The target is a Thoeris anti-defense 2-like domain-containing protein from Ligilactobacillus murinus: MNIQQATRGASLNIQLGMRRKFWRKDKLVLKPTNTQNCTEMYREGKILSSRWNPNAEDLTANDWEVCAINAEENV

The starting binder is an antibody Fv, numbered sequentially along each chain: VH: QVQLKQSGPGLVQPSQSLSITCTVSGFSLYDYVVHWVRQSPGKGLEWLGLILFDELKLYSPAFISRLSISEDNSKSQVFFKMNSLQADDTAIYFCARAEIDEKKNAMDYWGQGTSVTVSS VL: DIVMTQSQKFMSTTVGDRVSITCKASQNIRNYLAWYQQKPGQSPKLLIYSASSRFTGVPDRFTGSGSGTDFTLTISNMQSEDLADYFCQQYYPARKYTFGGGTKLEIK

All structures and binding effects here are computed, not measured, and may be mistaken.

The site centres on a target helix carrying Gln4, Arg8 and Leu12, followed by a loop of Asn13, Ile14 and Gln15. Heavy-chain residues cover the helix and form salt bridges with target Arg8 and Lys31. Light-chain residues meet the loop, the adjoining Leu16 and the target's C-terminal end. Each trial modifies the parent sequence, meaning the best design so far.

Heavy-chain Y30L + V33Y produces far weaker predicted binding. In the parent sequence, Tyr30 hydrogen-bonds to target Gln4 and lies against Arg8, while Val33 touches target Leu12. The variant cannot be placed reliably, so a lost hydrogen bond and crowding near Leu12 are only possible causes.

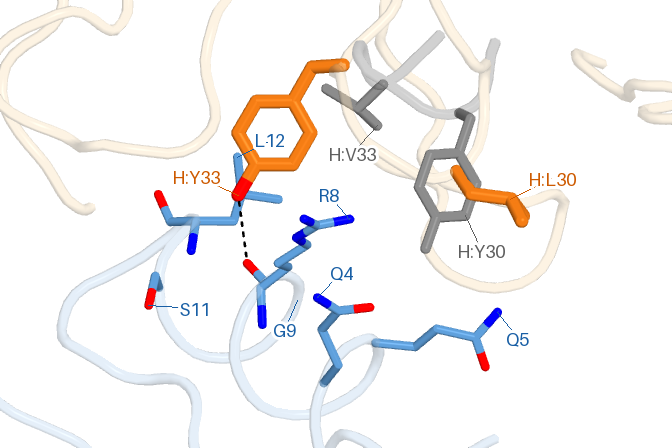
Heavy-chain Y30L + V33Y near target Gln4, Arg8 and Leu12, with old side chains gray, new ones orange and target residues blue. In every panel, a dashed line is a polar contact in that particular model; the text goes by what most predictions agree on, which may be fewer bonds.

Heavy-chain Y30Q + D101I + light-chain A94N is predicted to be strongly affinity-reducing. Besides Tyr30, this replaces an aspartate that grazes target Ser11 and Leu12, and an alanine resting on target Leu16. No dependable complex emerges to show which substitution does the damage.

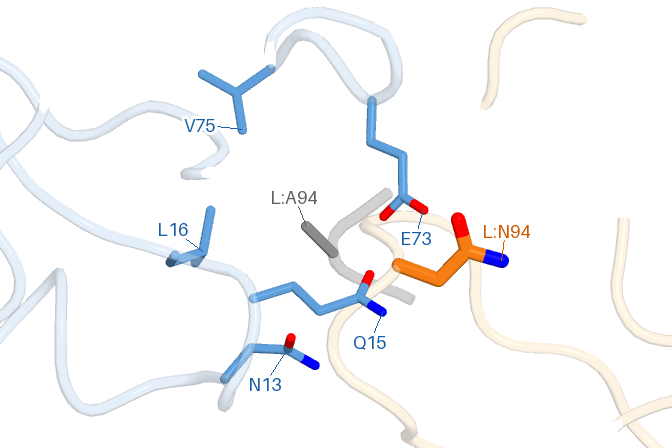
Light-chain A94N, laid onto the earlier pose, near target Asn13, Gln15 and Leu16.

With heavy-chain Y30F + D101Y, the antibody is expected to bind worse. Phe30 lies against target Gln4 and Arg8 but lacks the hydroxyl for a hydrogen bond to Gln4. Tyr101 gains packing against target Ser11. The missing hydroxyl may contribute, though the two effects cannot be separated.

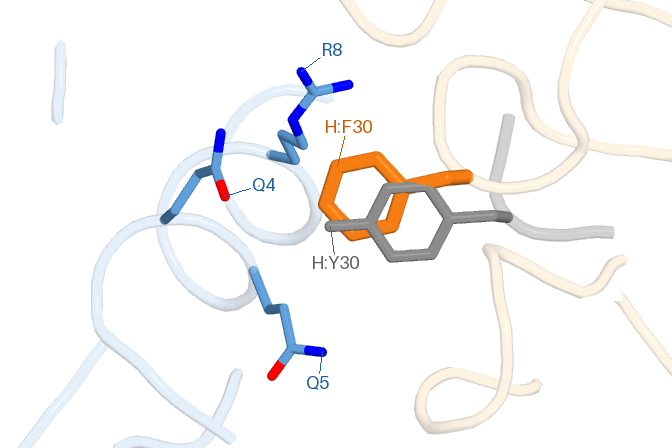
Heavy-chain Y30F beside target Gln4, Gln5 and Arg8.

Light-chain Y32F has essentially no effect on predicted binding. Either ring rests on target Ile14, suggesting that this hydrophobic contact does not need the hydroxyl.

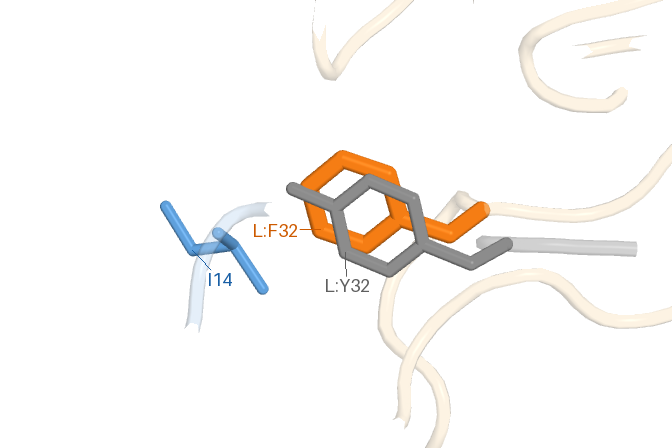
Light-chain Y32F beside target Ile14.

What heavy-chain L52N + light-chain A94Y + Y97F produces is much weaker modelled binding. It puts a polar group near target Gly9, enlarges the residue on target Leu16, and removes the hydroxyl that bonds to target Asn13. Any of these could matter, and the variant's position is too uncertain to say more.

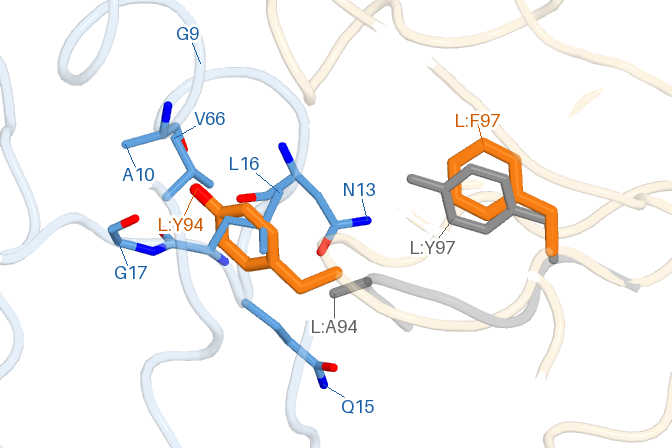
Light-chain A94Y + Y97F, laid onto the earlier pose, near target Asn13, Gln15 and Leu16.

Heavy-chain V33F + light-chain R95P + Y97F is computed to be sharply affinity-reducing. Proline cannot reproduce the hydrogen bond from Arg95 to the backbone of target Asn74, Phe97 cannot bond to target Asn13, and Phe33 adds bulk by target Leu12. Again, no trustworthy structure distinguishes these explanations.

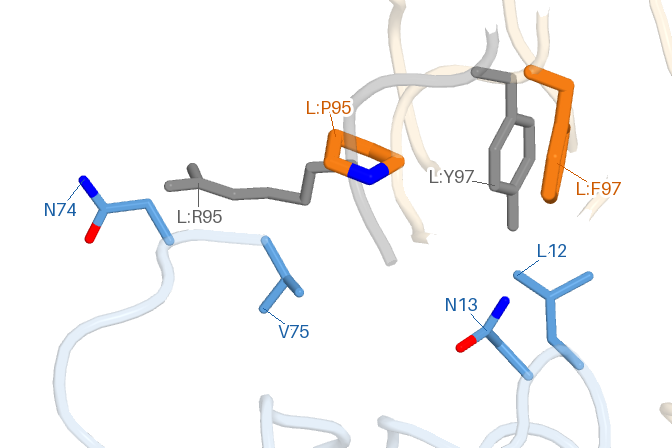
Light-chain R95P + Y97F near target Asn13, Asn74 and Val75.

If heavy-chain Y30Q + light-chain K96R is made, the antibody is predicted to bind better, and this becomes the parent sequence. Gln30 keeps only the backbone hydrogen bond to target Arg8. Arg96 forms a salt bridge with target Glu73, where lysine has no lasting contact. That charge pair plausibly outweighs the lost tyrosine contacts, although neither substitution is tested alone.

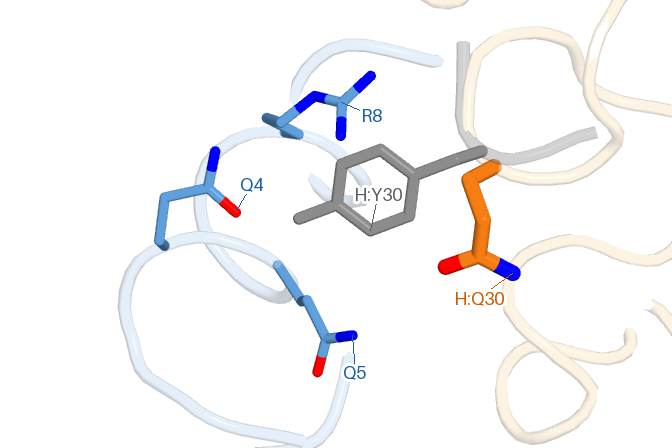
Heavy-chain Y30Q beside target Gln4, Gln5 and Arg8.

Heavy-chain F53T + I100F is unfavorable for predicted binding. Thr53 gives up the ring's packing on target Gln5 and Arg8. Ile100 touches target Arg8, Ser11 and Leu12, whereas Phe100 meets Gly9, Leu12 and Val66. The antibody shifts, and heavy-chain Asp31 loses its salt bridge to Arg8, so the new packing seems to come at the expense of the hold on the helix.

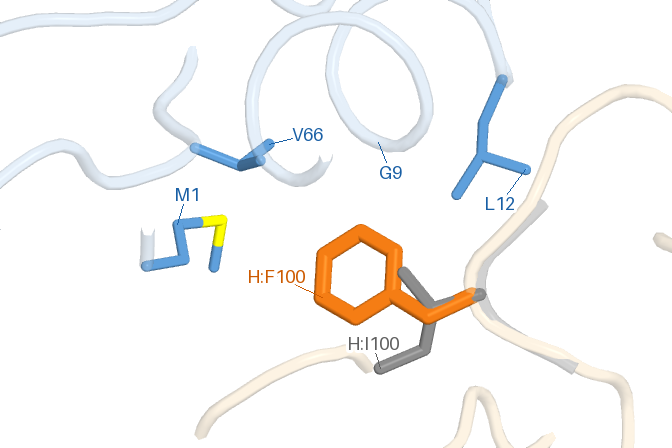
Heavy-chain I100F near target Gly9, Leu12 and Val66, with the old binder laid onto the new pose.

Light-chain P93A produces tighter predicted binding and is carried forward. Both residues only brush target Asn13 and Gln15, so contacts do not explain the gain. Releasing proline's backbone constraint may let the loop settle more comfortably.

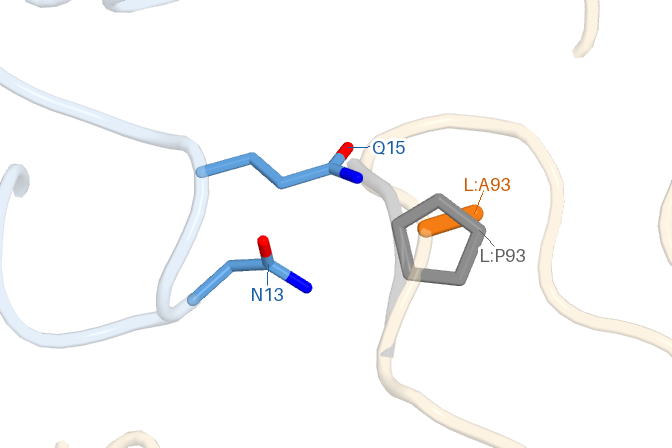
Light-chain P93A near target Asn13 and Gln15.

Light-chain N31T is modelled as roughly affinity-neutral and is not kept. Neither residue makes a persistent contact with the target.

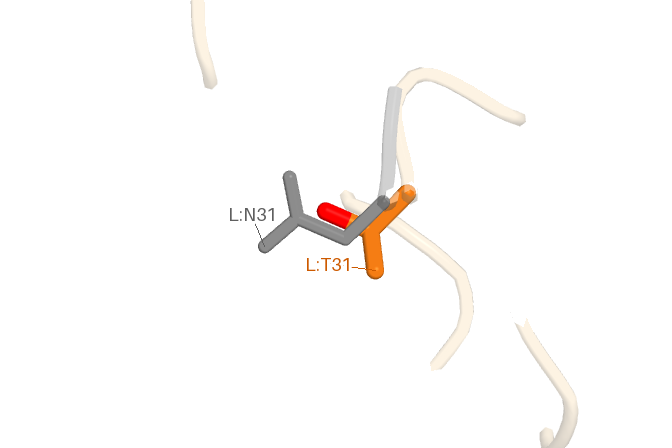
Light-chain N31T, with no target residue close enough to draw.

With heavy-chain Q30Y + K103D + N105H, the antibody is expected to bind better, and all three substitutions enter the parent sequence. Tyr30 recovers its hydrogen bond to target Gln4 and its packing on Arg8. His105 rests on target Leu12, which asparagine only grazes, while position 103 remains without a stable contact. Around target Arg8, heavy-chain Leu52 and Glu55 take over from Asp31 and Phe53. Fuller coverage of the helix is a likely reason, but no single substitution can be credited.

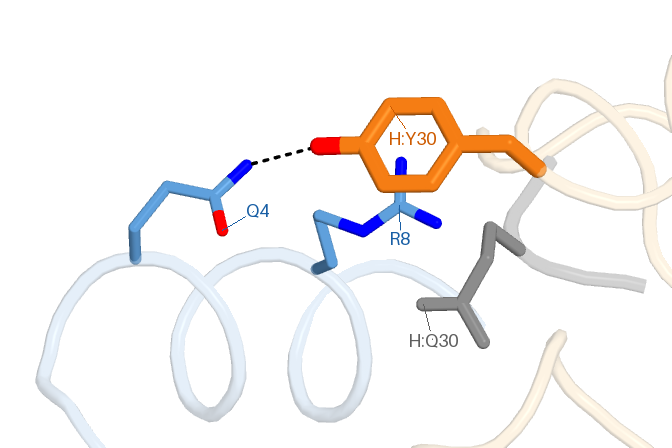
Heavy-chain Q30Y beside target Gln4 and Arg8.

Heavy-chain D101T + light-chain Y91D + Y92E is highly unfavorable in the prediction. Positions 101 and 91 keep their contacts. Glu92 still touches target Ile14 but trades a backbone hydrogen bond to Asn13 for bonds to Gln15. Replacing two aromatic rings with carboxylates, which are costly to strip of water, may outweigh those new bonds.

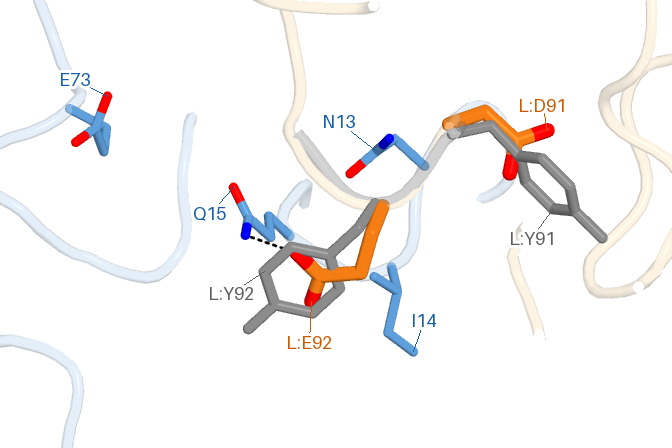
Light-chain Y91D + Y92E near target Asn13, Ile14, Gln15 and Glu73.

Heavy-chain L56I + H105N produces weaker computed binding. Ile56 keeps target Gly9 but exchanges Val66 for Met1. Asn105 hardly reaches target Leu12, and heavy-chain Ile100 also loses its packing there. Thinner hydrophobic contact at either place could account for the decline.

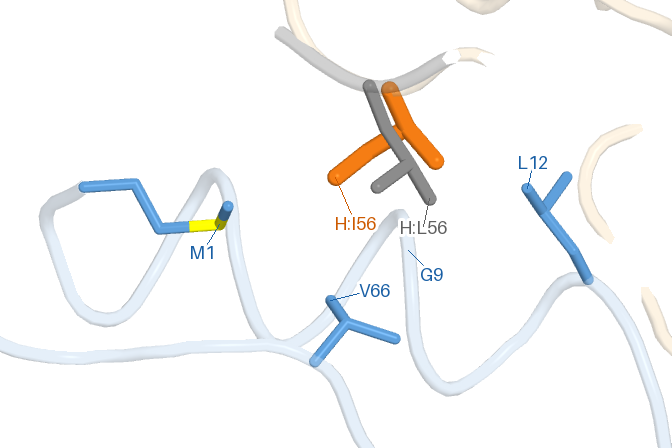
Heavy-chain L56I near target Met1, Gly9, Leu12 and Val66.

Heavy-chain Y30M + light-chain Y32F is predicted to be affinity-reducing. Met30 keeps the backbone bond to target Arg8 but loses the packing there and the hydrogen bond to Gln4. Phe32 still rests on target Ile14 and is neutral alone in an earlier parent sequence, making Y30M the likelier cause.

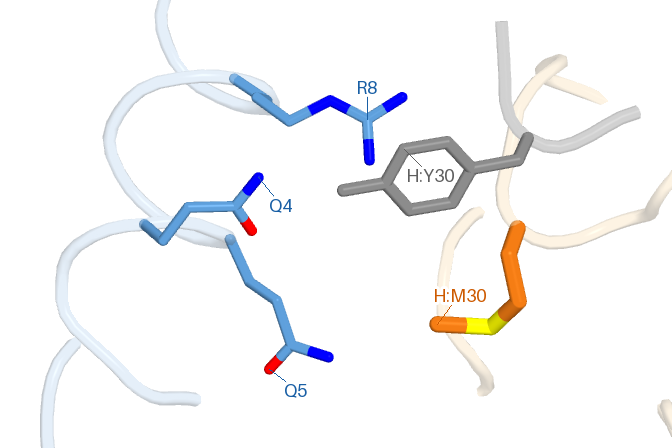
Heavy-chain Y30M beside target Gln4, Gln5 and Arg8.

If heavy-chain L52D + F53L is made, the antibody is expected to bind worse. Asp52 replaces packing on target Arg8 and Leu12 with a salt bridge to Arg8, and Leu53 lies against that arginine too. Meanwhile, heavy-chain Glu55 loses its own bridge to it, and heavy-chain Tyr30 its packing. The new charge pair appears merely to displace an existing one while sacrificing hydrophobic contact.

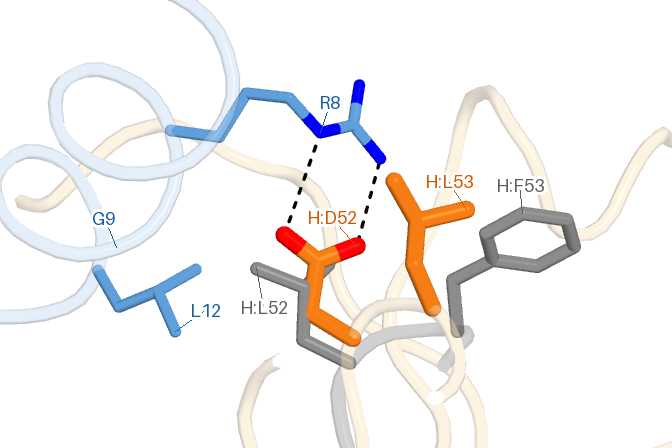
Heavy-chain L52D + F53L near target Arg8, Gly9 and Leu12.

Heavy-chain H105K + light-chain Y92R + A94Y is very unfavorable for modelled binding. Lys105 stays on target Leu12 and adds a bond to the Ser11 backbone, and Tyr94 extends to target Ala68 and Asn74. Arg92, however, loses the packing on target Ile14. That loss, or poorly accommodated bulk and charge, may outweigh the added contacts.

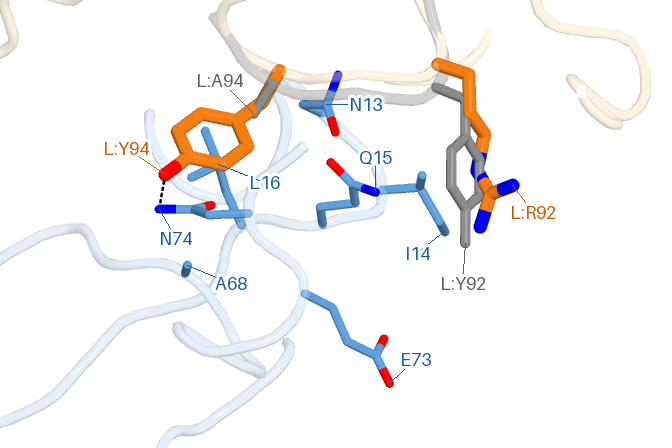
Light-chain Y92R + A94Y near target Asn13, Ile14, Leu16, Ala68 and Asn74.

What heavy-chain I100S + E102M + H105F produces is weaker predicted binding. Ser100 makes a backbone hydrogen bond with target Leu12 but surrenders packing on Arg8 and Leu12. Met102 keeps the backbone bond to target Ser11 but cannot form the salt bridge to Lys31, and Phe105 only skims Leu12. Both lost packing and lost charge pairing may contribute.

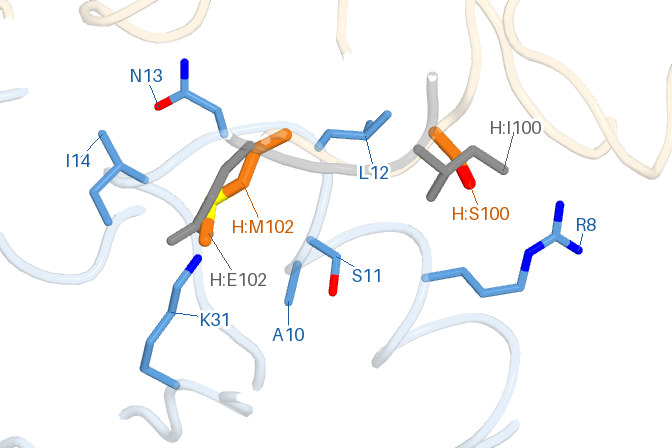
Heavy-chain I100S + E102M near target Arg8, Ser11, Leu12 and Lys31.

Light-chain Y92Q is computed to be strongly affinity-reducing. The backbone hydrogen bond to target Asn13 survives, but packing on Ile14 disappears, and heavy-chain Glu55 loses its salt bridge to target Arg8. This single substitution isolates position 92 and suggests that its aromatic ring matters, consistent with the poor results for variants containing Glu92 or Arg92.

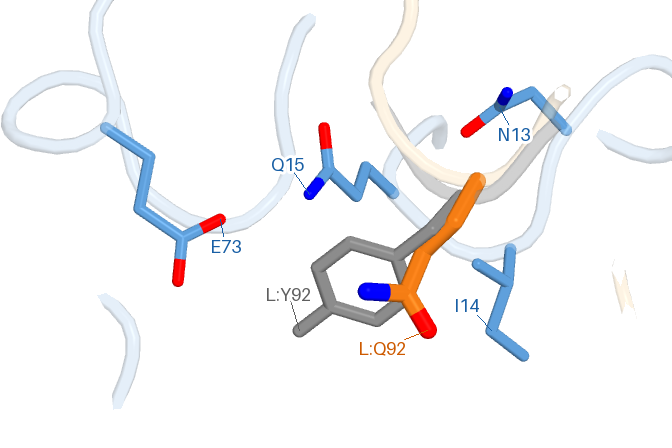
Light-chain Y92Q near target Asn13, Ile14 and Gln15.

The best design carries heavy-chain K103D + N105H and light-chain P93A + K96R, with heavy-chain Tyr30 restored. Its interface is modelled with confidence, and it is predicted to bind far better than the starting antibody: VH: QVQLKQSGPGLVQPSQSLSITCTVSGFSLYDYVVHWVRQSPGKGLEWLGLILFDELKLYSPAFISRLSISEDNSKSQVFFKMNSLQADDTAIYFCARAEIDEDKHAMDYWGQGTSVTVSS VL: DIVMTQSQKFMSTTVGDRVSITCKASQNIRNYLAWYQQKPGQSPKLLIYSASSRFTGVPDRFTGSGSGTDFTLTISNMQSEDLADYFCQQYYAARRYTFGGGTKLEIK

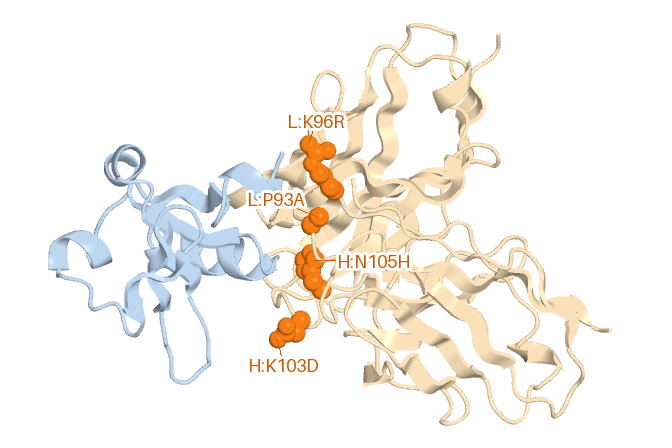
The final complex, with the target pale blue, the binder pale orange and side chains that differ from the start as orange spheres.

Along the target helix, the predictions favor close packing supported by a few polar contacts. Heavy-chain Tyr30 offers a ring for target Arg8 and a hydroxyl for Gln4. Heavy-chain Val33, Leu52, Ile100 and His105 surround target Leu12, and heavy-chain Leu56 covers target Gly9 and Val66. Acidic heavy-chain Glu55 and Glu102 pair with target Arg8 and Lys31, respectively. Most of these preferences are inferred from combined substitutions.

At the target loop, the predictions most clearly favor tyrosine at light-chain 92, against target Ile14, and alanine over proline at 93. Light-chain 32 accepts tyrosine or phenylalanine. Target Asn13 is held by light-chain Tyr97 and the backbone at 91 and 92, with the small light-chain Ala94 alongside. Light-chain Arg96 accompanies a gain, though its salt bridge is not among the final design's main contacts.

The predictions argue against replacing light-chain Tyr92 with a flexible polar or charged residue. More tentatively, they disfavor enlarging heavy-chain 33 or light-chain 94, removing the hydroxyl of light-chain Tyr97, and trading the packing around target Leu12 for extra polar bonds.